# Editing a minibinder against a YtkA-like domain

The target is a YtkA-like domain-containing protein from Gammaproteobacteria.

Target sequence: MHRAYLLILLILSQEALATKALSVTYSSSIEPIAINVMHEWVLTIQSIDGNPITHADIVVEGGMPEHNHGLPTVPKVTKNLGNGRYLLQGIRFHMSGFWEMKITVKIEGDEHVVMFPLEL

The binder starts as this 84-residue design: QQIGLAVSKGSIPEAELNLRVLESVIEEHRNGRGGEIFQELLQGLTPEERELARRLRRFLQQQSDEDLEQMQRNLRYMLRRMQQ

The site lies mainly on target strands spanning L22 to S27 and D110 to P117, with E100 and the loop residues I48 and D49 nearby. Nothing here is measured in a lab: every structure and outcome is a computed prediction. Each design is made from, and compared with, the best so far, called the parent.

## I3->S

Binder I3, in the strand, only grazes target S23, V24, T25 and F116. Would swapping the parent for this design improve our hit?

Prediction: No, it is a lateral change. Serine hydrogen-bonds to target T25 without evident benefit, and the parent stays.

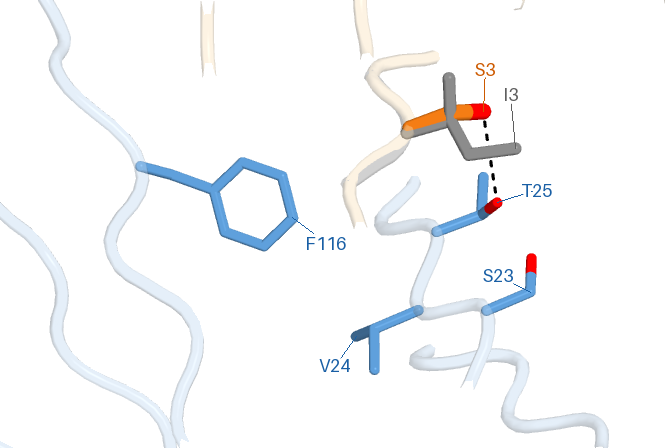
I3->S near target T25 and F116, with the old side chain gray, the new one orange and target residues blue. Dashes in these pictures mark polar contacts in a single prediction; a bond that most other predictions lack is treated as absent in the text.

## L56->W + N74->W

Binder L56, in helix 3, rests on target I48, while N74, in helix 4, hydrogen-bonds to the target's M115 backbone. Would this design outcompete the parent?

Prediction: No, plausibly it would lose. W56 reaches target A21 and I48, and W74 meets F116 and P117, but the binder shifts and loses packing on V114, D49 and M115. Either ring may be too bulky.

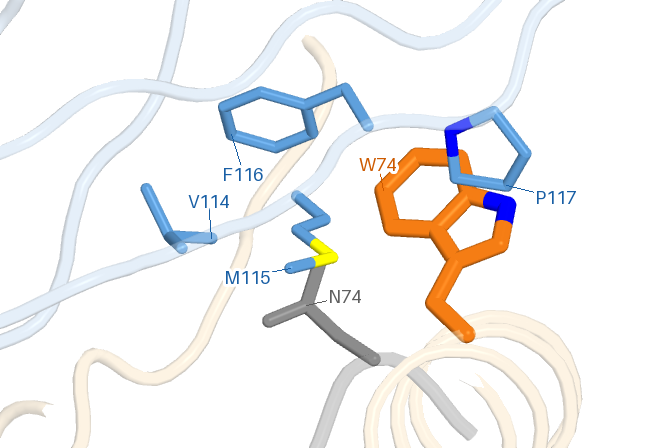
N74->W beside target M115, F116 and P117.

## A6->H + V21->M

Binder A6, in a loop, makes a backbone hydrogen bond with target L22 and packs against H112 and V114. Binder V21, in helix 1, skims target L17. Would the binder bind better or worse after these edits?

Prediction: Much worse, apparently. M21 finds target L7 and I11, but H6 loses alanine's packing, and binder V7 loses its backbone bond to target V113. Crowding at position 6 is a possible cause, though the edits are not separated.

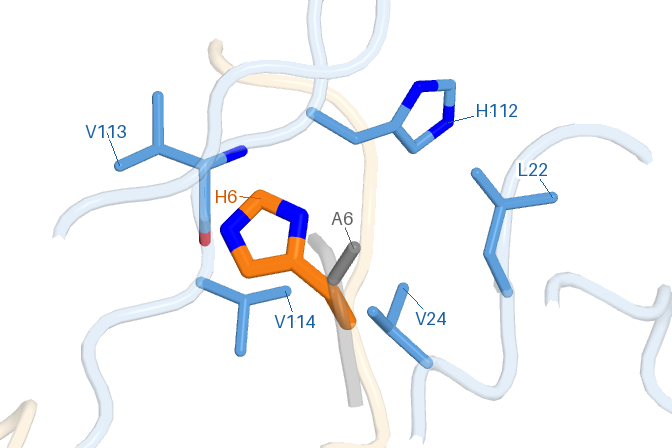
A6->H among target L22, H112 and V114.

## Q2->L

Binder Q2, in the strand, pairs its backbone with target Y26 and lies against Y26 and F116. Would leucine improve our hit?

Prediction: No, a setback. The Y26 contacts survive, but packing on F116 disappears. Leucine is shorter and branched, and probably cannot span both rings.

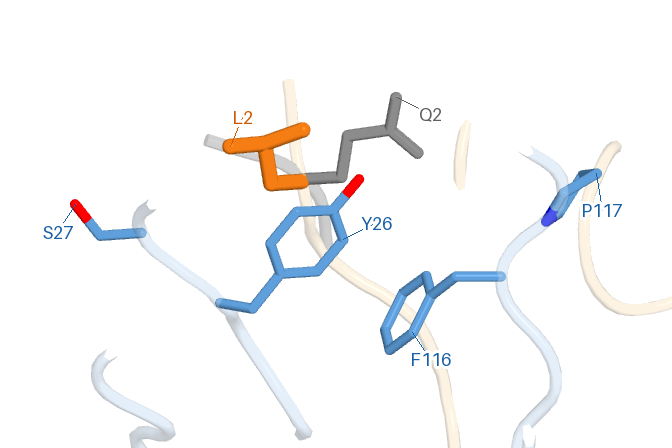
Q2->L near target Y26 and F116.

## S8->R

Binder S8, in the loop, touches target K20. Would an arginine design outcompete the parent?

Prediction: Yes, plausibly it would. R8 packs against target D110 and forms a salt bridge with it, which seems to outweigh the nearby positive charge of K20. This design becomes the parent.

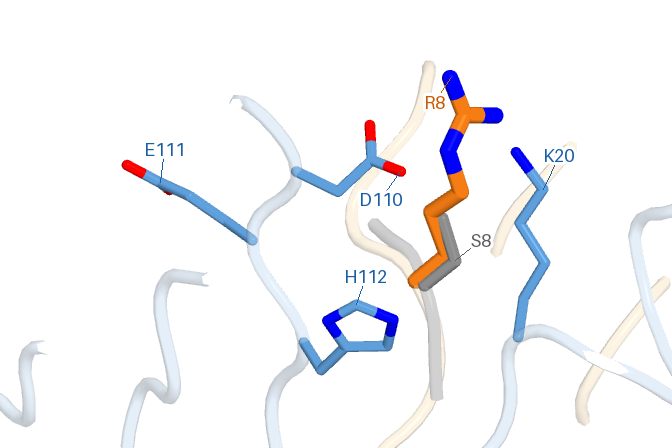
S8->R near target K20, D110 and H112.

## I3->K + L41->Y

Binder I3 has only its glancing contacts, while L41, in helix 2, packs against target Y5, I8 and L9. Would the binder hold better or worse?

Prediction: Better, and both edits carry forward. K3 remains peripheral and Y41 has no steady target contact. The binder repositions, bringing its R55 onto target I48 and its F59 onto S23, while R8 gives up the D110 salt bridge. The new seating may explain the gain, but neither edit can be credited alone.

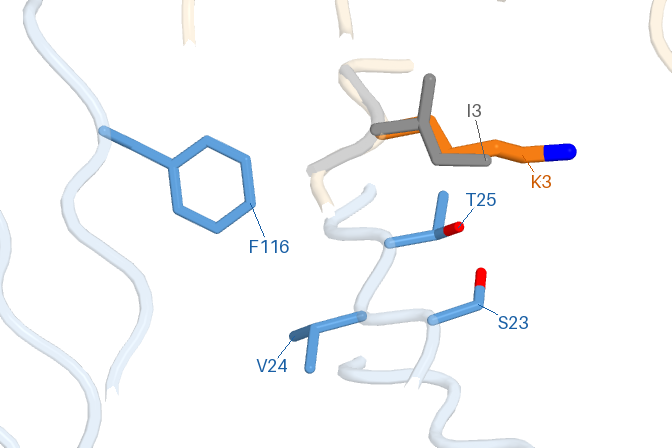
I3->K near target S23, T25 and F116.

## L56->A + Y77->R

Binder L56 contacts target I48. Binder Y77, in helix 4, covers target F98, E100, M115 and P117 and hydrogen-bonds to E100. Would this swap improve our hit?

Prediction: No, a large setback. A56 still touches I48, but R77 scarcely meets the patch, despite a charge that complements E100. Binder N74 and R81 also lose their M115 contacts. Losing the aromatic ring is the likelier cause, though A56 may contribute.

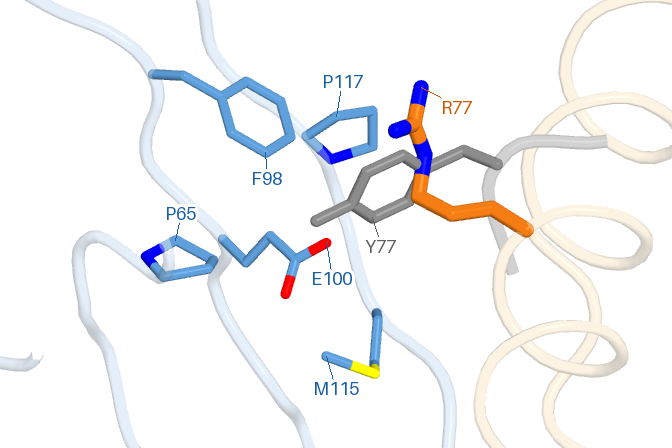
Y77->R near target F98, E100, M115 and P117.

## Q1->N + L52->Y

Binder Q1, at the chain's tip, rests on target T25, and L52, in helix 3, on target T19. Would this design outcompete the parent?

Prediction: Plausibly not; they look evenly matched. N1 moves to target S27 and hydrogen-bonds to the S28 backbone, while Y52 meets K20, A21 and I48. The extra contacts bring no clear gain, so the parent stays.

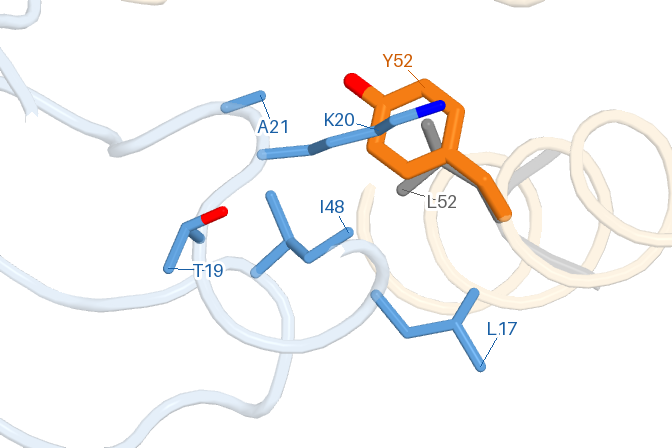
L52->Y near target T19, K20, A21 and I48.

## L5->A

Binder L5, in the strand, only brushes target L22, S23, V113 and V114. Would the binder bind better or worse with alanine here?

Prediction: Far worse, apparently. A5 is similarly peripheral, while binder K9 loses packing on target E111 and R55 loses it on I48. Direct contacts explain little here; leucine may brace the strand against the binder's own core.

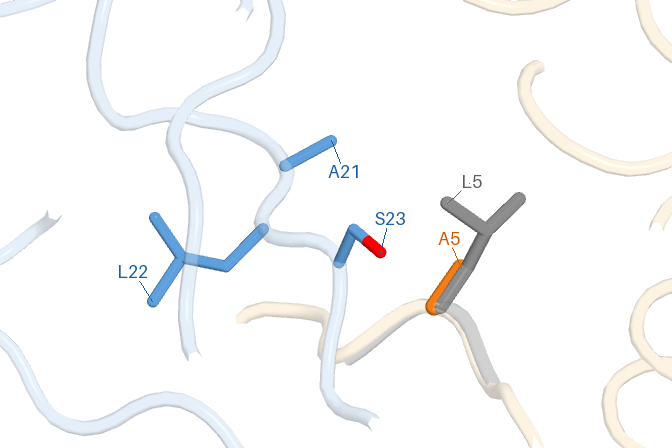
L5->A near target A21, L22 and S23.

## A6->V + R81->K

Binder A6 bonds to the target's L22 backbone and touches H112. Binder R81, in helix 4, forms a salt bridge with target E100 and lies on M115. Would this pair improve our hit?

Prediction: No, a large setback. K81 keeps both interactions, and V6 adds packing on target L22, V24, V113 and V114. Those contacts could reflect crowding, or lysine could be a poor substitute for arginine's broad charged group.

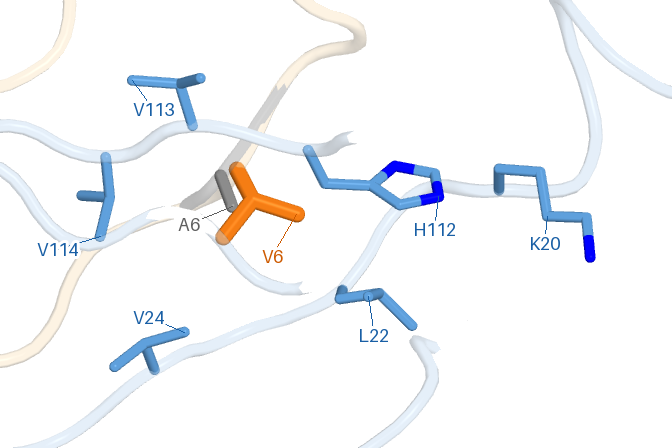
A6->V among target L22, V24, H112 and V114.

## Q1->V + L56->I

Binder Q1 sits on target T25, and L56 on target I48. Would this design outcompete the parent?

Prediction: Plausibly not; it looks like a tie, and the parent stays. V1 makes only faint contacts, while I56 keeps I48 covered, as suits a hydrophobic side chain of the same size. Binder N74 loses its bond to target M115 at no apparent cost.

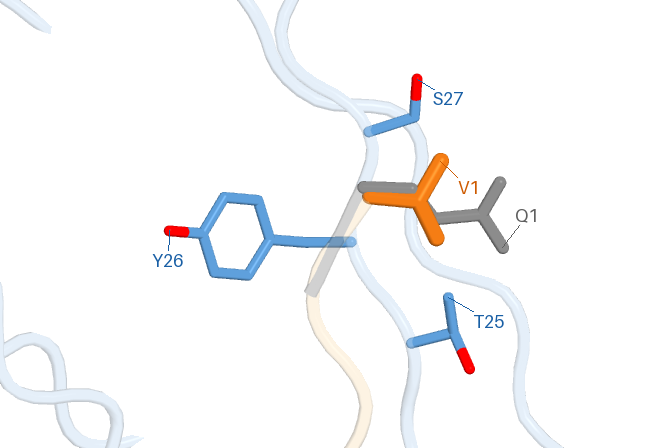
Q1->V near target T25, Y26 and S27.

## Q2->R

Binder Q2 pairs with target Y26 and spans Y26 and F116. Would an arginine design bind better or worse?

Prediction: Neither, it should be similar. R2 keeps all these contacts, including the F116 packing that leucine lost. This suggests that reach matters more than charge here.

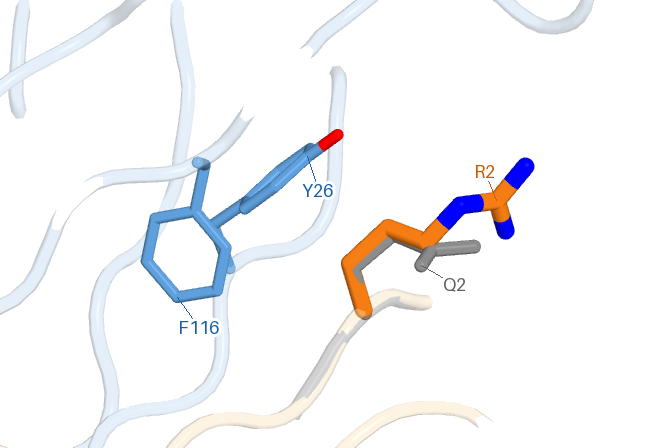
Q2->R against target Y26 and F116.

## K3->S + E14->D

Binder K3 skims the target around T25, and E14, in helix 1, skims target K20 and A21. Would the swap improve our hit?

Prediction: No, it is a sideways move. Serine again hydrogen-bonds to T25, and D14 hardly reaches K20. Both positions seem peripheral, and the parent stays.

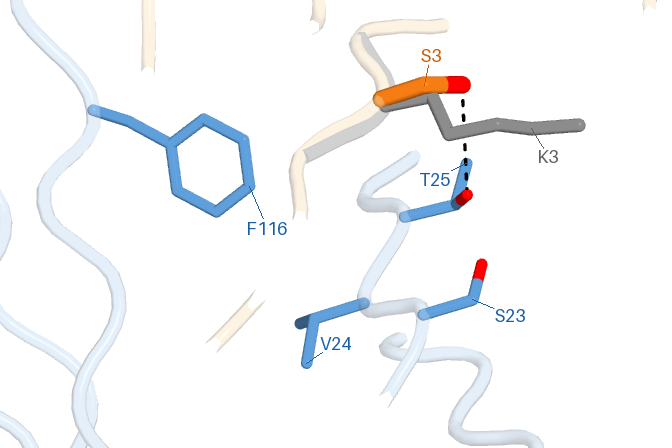
K3->S near target S23, T25 and F116.

## K3->L + V7->I

Binder K3 has little contact, while V7, in the loop, makes a backbone hydrogen bond with target V113. Would this design outcompete the parent?

Prediction: Plausibly not; the two look level. L3 stays marginal and I7 keeps the bond, which needs no particular side chain. Neither edit carries forward.

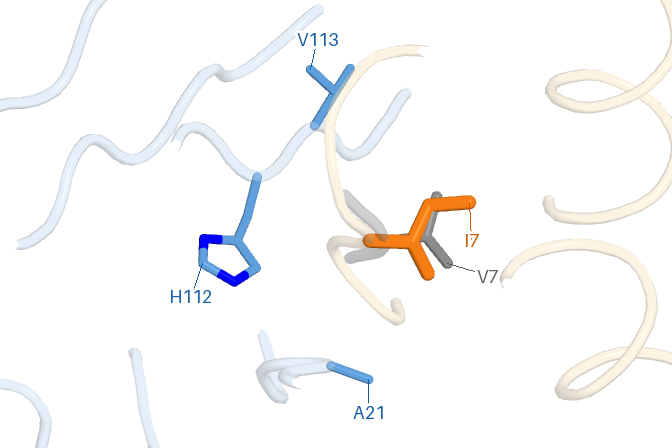
V7->I near target H112 and V113.

## R81->F

Binder R81 pairs its charge with target E100 and rests on M115. Would a phenylalanine design bind better or worse?

Prediction: Much worse, apparently. F81 still packs against M115 but cannot form the salt bridge. Leaving E100 without its positive partner probably accounts for much of the loss.

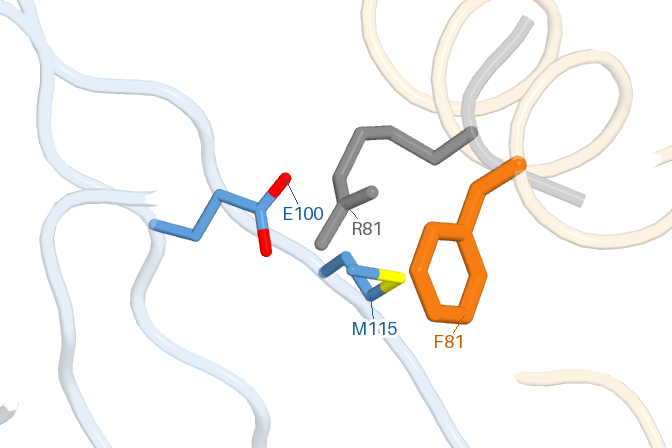
R81->F beside target E100 and M115.

## Q1->V + L56->Y

Binder Q1 touches target T25, and L56 touches target I48. Would this combination improve our hit?

Prediction: No, a setback. V1 is again marginal, and Y56 reaches target A21 as well as I48. Since V1 was tolerated alongside I56, the tyrosine is implicated. Like tryptophan earlier, it may be too large.

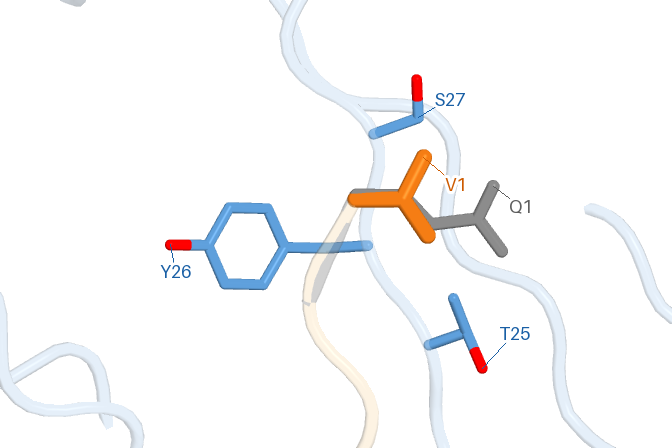
Q1->V beside target T25, Y26 and S27.

## Q1->L + A6->W

Binder Q1 lies on target T25, while A6 bonds to the target's L22 backbone and touches H112. Would this design outcompete the parent?

Prediction: No, plausibly it would lose badly. L1 packs against target T25 and S27. W6 lies on A21, L22 and S23, giving up both the backbone bond and H112. Position 1 has tolerated other edits, so bulk at position 6 is the likelier cause.

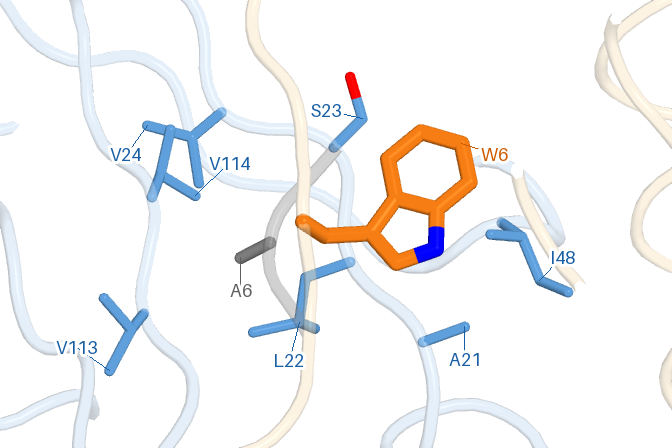
A6->W among target A21, L22, S23 and V114.

## Q1->A

Binder Q1 packs against target T25. Would the binder bind better or worse once this side chain is trimmed?

Prediction: Neither, it should be much the same. A1 only brushes target T25, Y26 and E31, so glutamine's contact seems dispensable. The parent stays.

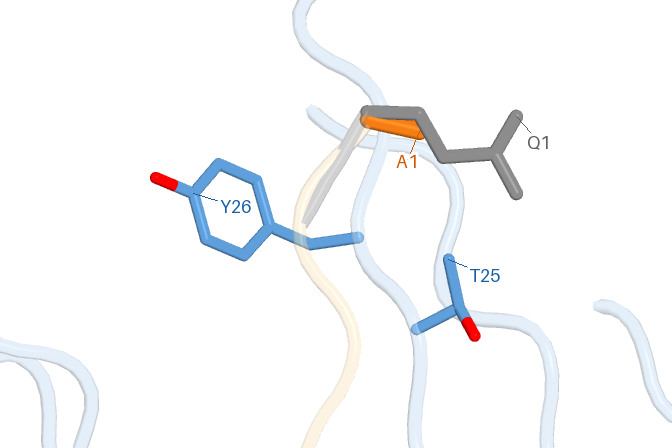
Q1->A near target T25 and Y26.

## K3->I + N18->Y

Binder K3 grazes target S23, V24, T25 and F116, and N18, in helix 1, grazes target A21. Would this swap improve our hit?

Prediction: Yes, an improvement, and both edits are kept. I3 and Y18 remain marginal, while binder R8 gains packing on target H112 and N74 loses its M115 bond. These contacts do not clearly explain the gain, and neither edit is isolated.

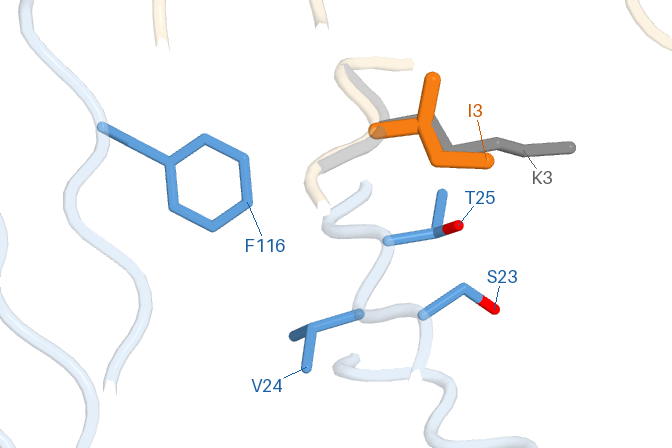
K3->I near target S23, T25 and F116.

## The resulting design

That last design is the best overall, with a confidently modelled interface, and is predicted to bind far better than the start. With position 3 back to isoleucine, it carries S8->R + N18->Y + L41->Y.

Final sequence: QQIGLAVRKGSIPEAELYLRVLESVIEEHRNGRGGEIFQEYLQGLTPEERELARRLRRFLQQQSDEDLEQMQRNLRYMLRRMQQ

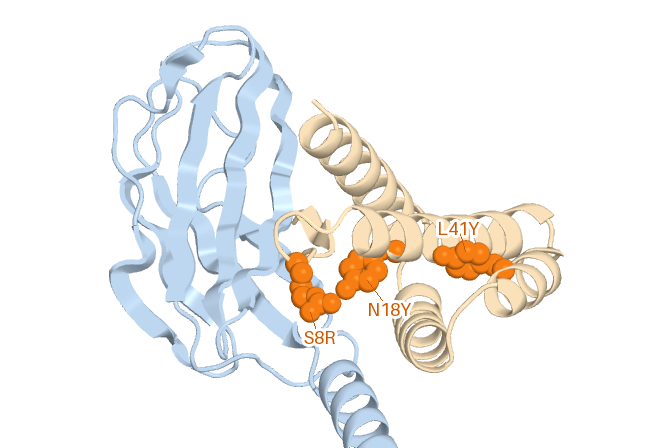
The whole final complex, with the target pale blue, the binder pale orange and side chains that differ from the start as orange spheres.

## What this target wants

The predictions favor a binder whose opening stretch pairs with the target's strands: binder Q2, G4, A6, V7 and K9 make backbone bonds with target Y26, V24, L22, V113 and E111, respectively. They favor a long side chain at position 2, leucine over alanine at 5, and arginine over serine at 8, although its salt bridge does not persist. Alanine looks safest at 6, since every design enlarging it fares far worse, always with a second edit.

On the helices, they favor leucine or isoleucine at binder position 56 against target I48, tyrosine at 77 over F98, E100, M115 and P117, and arginine at 81 beside E100. Binder R55, F59 and M78 also contact the target but are untested. The tyrosines at 18 and 41 arrive in improved designs without proof of individual benefit.

Positions 1 and 3 look permissive. The predictions argue against aromatic bulk at 56, removing the charge at 81, and assuming that more contacts mean tighter binding.